# A minibinder against an HTH deoR-type protein

Our starting design is a helical minibinder that lays its second and third helices against its target, an HTH deoR-type domain-containing protein from the Patescibacteria group.

Target sequence: MDKEYLIQLTRNLYYLTLLFPKKEPLRYKIRELADEILAEIVSEPNSKEEILKKLEILDSFFEIVKTQNWVSQEDILLLQAEYSKVKENLTSFSNEPKVNDFLNERQKKILEVLREKEKVQVWEIKKIFPEVSKRTLRRDFEKFVRQDLIERLGEGNSTFYKMK

Starting design: SEKKKVDRLAKEILKAFEKELKKARKEDLSKKEFLRRMRRFLKSQLRDVMENGGLTNKSLRPIAGFILQLRKYVAEIVLLQ

Here is the predicted structure of the unmutated complex.
């Protein structure tokens, strides 16, 4: 887990909890819990069990906040999702949809090749998929460019594609 | 199932994101304005799913996570340009 990411996440939580009513105890309980999570992660503890318990408690406090009109629902949900990423990093699990889930098997393989090579031309990929027309491969590359997964370099016959 | 609904909605969000991204890139926006515009767009997409998506509260978490992935892609685009 990137320490700078976690510090910024904690700052965002502080900013959001400023929108709570004046003297609201939950503001301070949430901040205290977030501070403890940050401190324990940066101290590189032997056991993650206490951090995971604190993440569960924090999530429950956010469920309470969602029943109030203090802050927007989407802001709380996004903050909960950020702390879910912290939990996923500690446990190495994720069940959220991924951008790659919507690519067919050919498209996934093309992107794997691009991760291994600095840049490619369509002809190089045609060698790997000789049964696939150049037109289809160009459509795949244009789709990847539109999705900002790769970038196009050069022009005309000198066009190359590289992983972003 | 709930998972199929989540995947369908994530796909719809991705399509809308691609359209908005193309539109925003055609405008002469500063890096700061571009980030703000795209983040506001993604937040509005999350709100729409919360209000109209027909998902349980538990199923909204994966959608929010997907929005964060797209927000990260927006930030990466700016850093590489």
């Amino acid at each position: 887990m990137d320490k700078e990411y976690l510090i910024q996440l904690t700052r965002n939580l502080y900013y959001l909890t400023l929108l709570f009513p004046k003297k609201e105890p939950l503001r301070y309980k949430i901040r205290e819990l977030a501070d403890e999570i940050l401190a324990e992660i940066v101290s590189e503890p032997n056991s993650k069990e206490e951090i995971l318990k604190k993440l569960e408690i924090l999530d429950s406090f956010f469920e309470i906040v969602k029943t109030q009109n203090w802050v927007s629902q989407e802001d709380i949900l996004l903050l909960q999702a950020e702390y879910s990423k912290v939990k996923e990093n500690l446990t190495s699990f994720s069940n959220e949809p991924k951008v790659n889930d919507f690519l067919n098997e050919r498209q996934k393989k093309i992107l794997e090749v691009l991760r291994e090579k600095e840049k490619v031309q369509v002809w190089e990929i045609k060698k790997i998929f000789p049964e696939v027309s150049k037109r289809t491969l160009r459509r795949d590359f244009e789709k990847f460019v539109r999705q900002d997964l790769i970038e196009r370099l050069g022009e005309g016959n000198s066009t190359f594609y590289k992983m972003k | 199932s709930e998972k199929k609904k989540v995947d369908r909605l994530a796909k719809e969000i991705l399509k809308a994101f691609e359209k908005e991204l193309k539109k925003a890139r055609k405008e002469d926006l500063s890096k700061k304005e571009f980030l703000r515009r795209m983040r506001r767009f993604l937040k509005s997409q999350l709100r729409d799913v919360m209000e109209n998506g027909g998902l349980t509260n538990k199923s909204l978490r994966p959608i929010a996570g997907f929005i964060l992935q797209l927000r990260k892609y927006v930030a990466e685009i700016v850093l590489l340009q």

Binder Leu46, Met50, Leu60, Ala64, Ile67 and Leu68 gather around the target's Leu77 and Leu78, with salt bridges to acidic target residues nearby. The binder's first and third helices also touch a target loop running from Glu96 to Phe102.

Every structure here is computed, and every effect on binding is judged from those models rather than measured. Each trial edits the best design so far, which we call the parent sequence.

## The Phe102 loop and its surroundings

We begin with F66V/I77Y. Binder Phe66 rests on target Pro97, Val99 and Phe102, while binder Ile77 has no steady partner. The modeled complex suggests that the pair leaves binding about where it was. The pose shifts: Val66 loses target Phe102, and Tyr77 reaches target Leu149 and hydrogen-bonds to the backbone of Gln147. Gains and losses may cancel, and we keep the starting design.

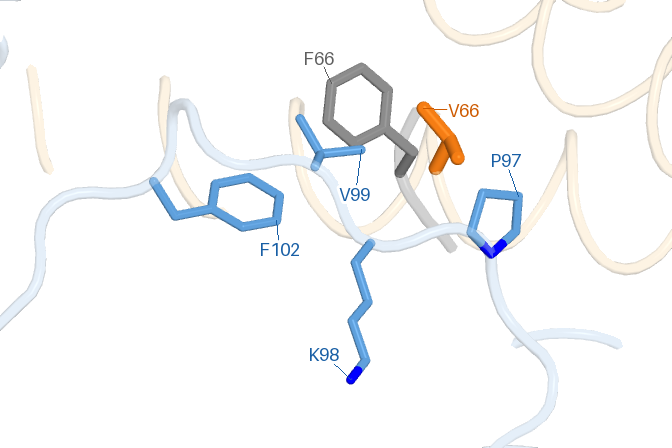
F66V beside target Pro97, Val99 and Phe102, with the old side chain gray, the new one orange and target residues blue. The close-ups each come from a single predicted structure, whose polar contacts are dashed; a bond that most other predictions lack is treated as absent in the text.

Let's talk about P62A/F66Y. Binder Pro62 touches target Glu96, and Phe66 sits on the same loop. The prediction is that these edits help binding, so they enter the parent sequence. Neither new side chain holds a steady contact. Instead the pose shifts, binder Asn57 hydrogen-bonds to target Glu63 and Lys66, and binder Arg61 is no longer close to that lysine's like charge. The benefit probably comes from this reseating, though we cannot assign it to either edit.

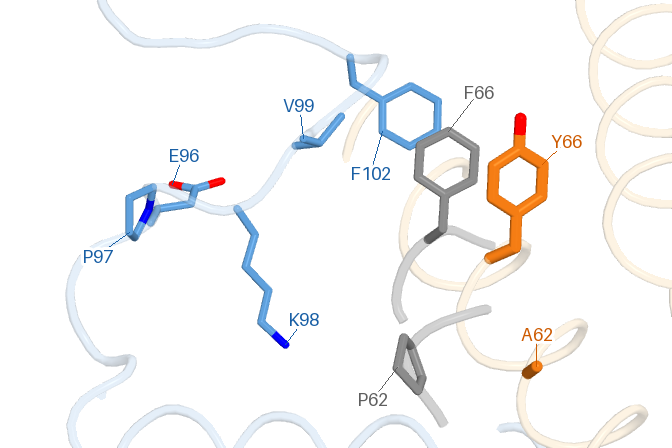
P62A/F66Y with the target loop from Glu96 to Phe102.

Next is Q69P/R71M. Binder Gln69 now lies against target Phe102, and Arg71 forms a salt bridge with target Glu82. Versus the parent sequence, this variant is predicted to be the stronger binder, and we carry both edits forward. Pro69 has no steady contact in this model, but Met71 packs on target Leu78 while binder Lys72 takes over the bridge to Glu82. Plausibly, the interface gains nonpolar packing without giving up a charge pair.

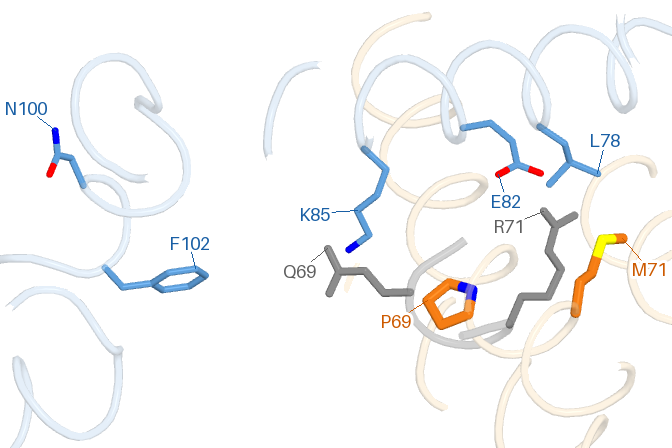
Q69P/R71M near target Leu78, Glu82 and Phe102.

## The Leu77 patch and its acidic rim

In K43R/N57Y, we change binder Lys43, which bridges to target Asp75 and touches Glu74 and Leu78, along with binder Asn57, the partner of target Glu63 and Lys66. Bottom line: much poorer predicted binding. Arg43 pairs with both acids, and Tyr57 spreads across target Glu63, Lys66, Leu77 and Gln80, hydrogen-bonding to Gln80. But the asparagine's hydrogen bonds disappear, as do binder Ile67's packing on target Leu78 and binder Lys72's salt bridge. The larger side chains may disturb the fit, and we drop them.

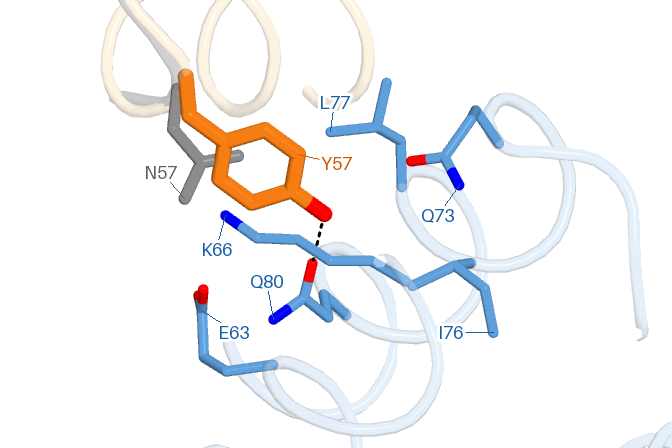
N57Y among target Glu63, Lys66, Leu77 and Gln80, with the old binder laid onto the new pose.

Now consider R61D/K72R. Binder Arg61 bridges to target Asp59 and Glu63 and leans on Gln80, while binder Lys72 pairs with target Glu82. Against the parent sequence, the variant loses heavily on predicted affinity. No reliable pose emerges, so we have no new contacts to read. K72R preserves charge, whereas R61D puts an acid opposite two acids, making repulsion the likelier explanation.

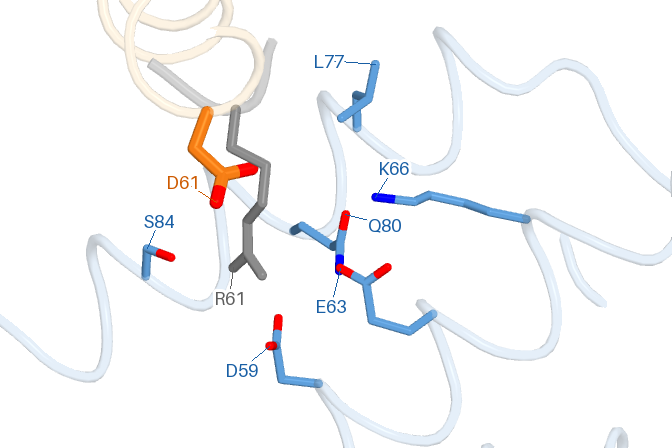
R61D near target Asp59, Glu63 and Gln80, with the variant laid onto the earlier design's pose.

With A64W/L68N, we turn to binder Ala64, which sits on target Leu77, and binder Leu68, which covers target Ala81 and Glu82. The modeled complex suggests that these edits greatly loosen binding. Again the binder finds no convincing placement. Tryptophan may be too large for the alanine's space, and asparagine gives up a nonpolar surface; either could be responsible.

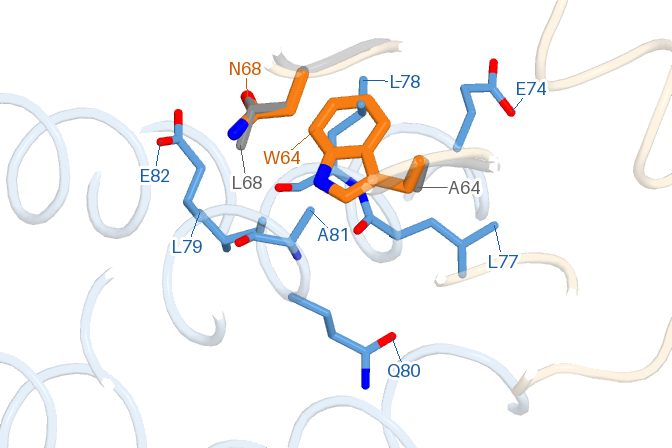
A64W/L68N facing target Leu77, Leu78, Ala81 and Glu82, with the variant laid onto the earlier design's pose.

Let's talk about M50L/R61K. Binder Met50 touches target Gln73 and Leu77, and Arg61 holds the target's Asp59 and Glu63. Predicted binding hardly changes, so the parent sequence stays. Leu50 keeps the methionine's partners and adds target Glu74. Lys61 lets go of target Gln80 but retains both salt bridges, suggesting that positive charge matters more here than arginine's particular shape.

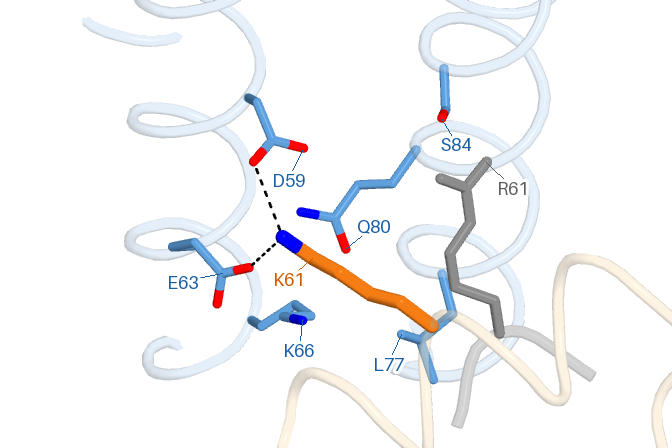
R61K opposite target Asp59, Glu63 and Gln80.

R61K/M71R makes the same swap opposite those acids and also replaces binder Met71, which lies on target Leu78. Versus the parent sequence, this is probably the weaker binder in the models. Lys61 keeps its bridges, but Arg71 only grazes Leu78, and binder Lys72 loses target Glu82. Since Lys61 was tolerated in the previous pairing, suspicion falls on position 71.

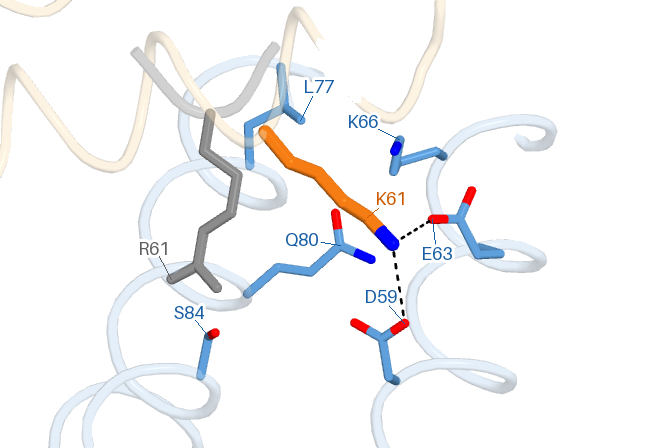
R61K shown with target Asp59, Glu63, Lys66 and Gln80.

R61K/M71E edits the same two binder residues, the arginine at the acid pair and the methionine on target Leu78. Bottom line: poorer binding is predicted. Lys61 again keeps both bridges, while Glu71 scarcely reaches Leu78. With either charge faring worse at position 71, we can infer that the methionine's nonpolar packing is useful.

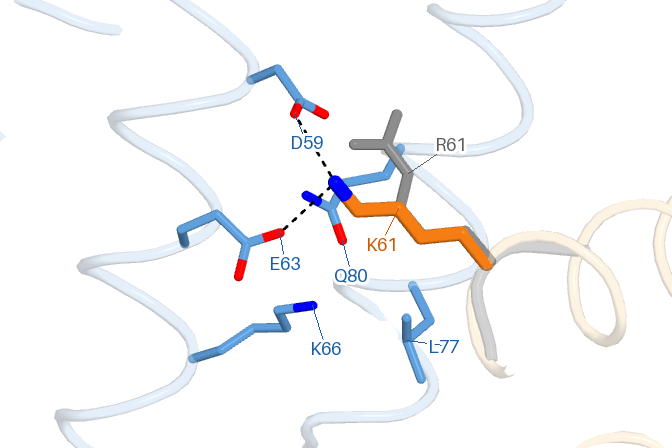
R61K by target Asp59 and Glu63, with the old binder laid onto the new pose.

Take A64V/K72M, where binder Ala64 meets target Leu77 and binder Lys72 bridges to target Glu82. Against the parent sequence, the variant loses by a wide margin on computed affinity. There is no trustworthy pose. Both enlargements of Ala64 have now had this result, consistent with a tight space. Each came with another edit, however, and this one also removes the lysine's charge.

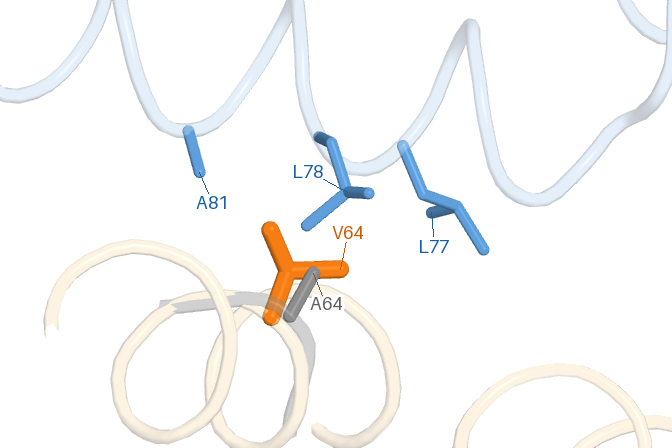
A64V near target Leu77, Leu78 and Ala81, with the variant laid onto the earlier design's pose.

We come to K43R/L68A. Binder Lys43 touches target Glu74, Asp75 and Leu78, and binder Leu68 covers target Ala81 and Glu82. The modeled complex suggests that the pair loosens binding. Arg43 gains a bridge to Glu74 but leaves Leu78, and Ala68 only brushes the target. Binder Met71 and Lys72 lose their partners too. An extra salt bridge apparently cannot make up for the thinner packing.

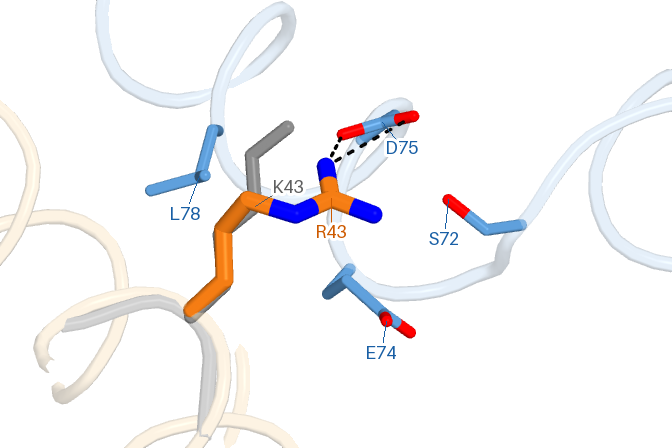
K43R beside target Glu74, Asp75 and Leu78, with the old binder laid onto the new pose.

Let's talk about M50K/R61Y. Binder Met50 rests on target Gln73 and Leu77, and Arg61 pairs with target Asp59 and Glu63. These edits are predicted to hurt binding badly. Lys50 trades Leu77 for polar contacts with target Gln73 and Glu74. Tyr61 hydrogen-bonds to both acids and to Gln80, but cannot balance their charge. That may be the main cost, though binder Asn57 also loses its hydrogen bonds and Met71 its packing.

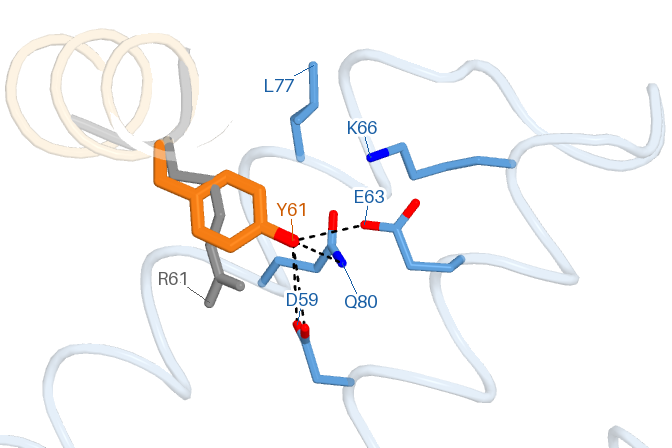
R61Y among target Asp59, Glu63, Leu77 and Gln80, with the old binder laid onto the new pose.

## Around the edges of the patch

In L14F/M50L, binder Leu14 starts without a steady contact, while Met50 touches target Gln73 and Leu77. Versus the parent sequence, the variant is expected to be the stronger binder, and both edits go forward. Phe14 packs against target Phe102, and Leu50 again adds target Glu74. Because M50L was part of a tie earlier, the new aromatic contact is the more plausible source, although L14F is never tested alone.

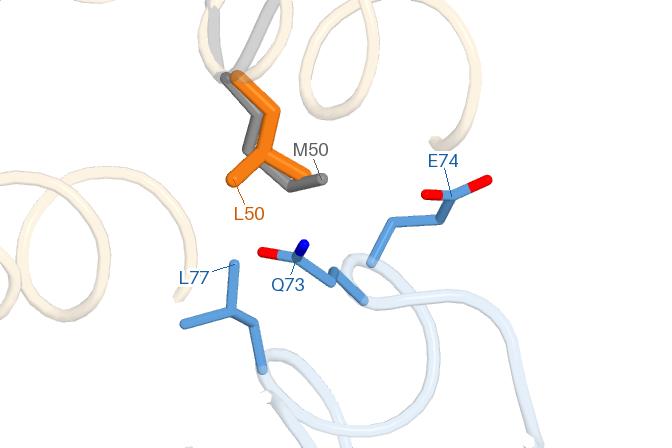
M50L against target Gln73, Glu74 and Leu77, with the old binder laid onto the new pose.

Now L50A/L80I. Binder Leu50 covers target Gln73, Glu74 and Leu77, while binder Leu80 packs on target Leu111 and hydrogen-bonds through its backbone to Arg115. Bottom line: predicted binding is essentially unaffected, and the parent sequence stands. Ala50 just skims Gln73, and Ile80 keeps Leu111 but loses the hydrogen bond. The contacts don't explain the tie, but it suggests that these positions have some latitude.

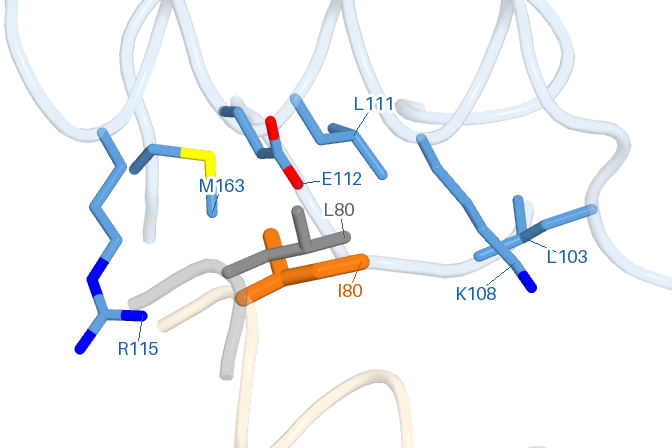
L80I near target Lys108, Leu111 and Arg115.

In L68V/P69R, binder Leu68 lies on target Ala81 and Glu82, and Pro69 by now touches target Phe102. Against the parent sequence, this variant loses on predicted affinity. Val68 exchanges Ala81 for target Leu78, and Arg69 keeps Phe102 while adding target Glu96. Binder Leu46 loses target Leu77, and binder Lys72 loses its bridge. The shorter residue at 68 may unsettle the central packing, though the arginine could contribute.

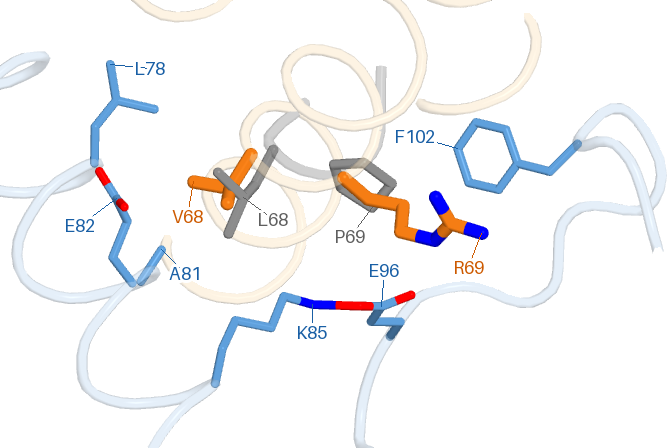
L68V/P69R with target Leu78, Ala81, Glu82, Glu96 and Phe102.

## The whole interface

The best design overall carries L14F/M50L/P62A/F66Y/Q69P/R71M. It has a confidently modeled interface and is predicted to bind far better than the starting design.

Final design: SEKKKVDRLAKEIFKAFEKELKKARKEDLSKKEFLRRMRRFLKSQLRDVLENGGLTNKSLRAIAGYILPLMKYVAEIVLLQ

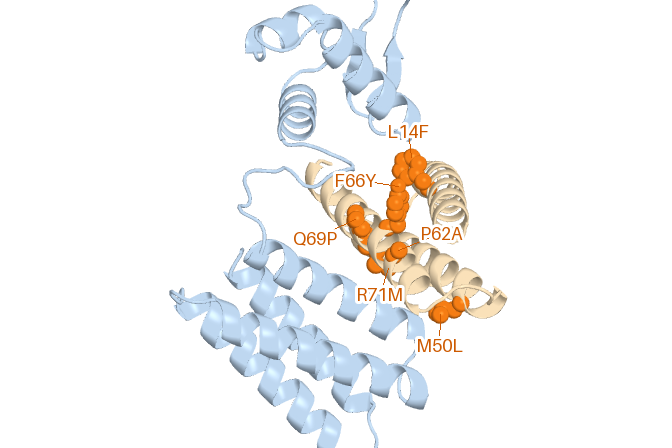
The final complex, with the target pale blue, the binder pale orange and side chains that differ from the start as orange spheres.

So what does this target want? The predictions favor nonpolar cover for its Leu77 and Leu78, supplied by binder Leu46, Leu60, Met71 and a small Ala64, with a full-sized Leu68 alongside. Around that center, they favor a positive residue at binder position 61 for target Asp59 and Glu63, lysines at 43 and 72 for target Asp75 and Glu82, and a compact hydrogen-bonding Asn57. Farther out, binder Phe14, Pro69, Leu70 and Tyr73 gather around target Phe102.

The models argue against removing the positive charge at binder position 61, enlarging 64, shortening 68 or putting a charge at 71. These lessons all come from paired edits, so they remain inferences. Across the trials, the predictions tend to favor preserving the central packing and charge pairs over collecting extra contacts at their expense.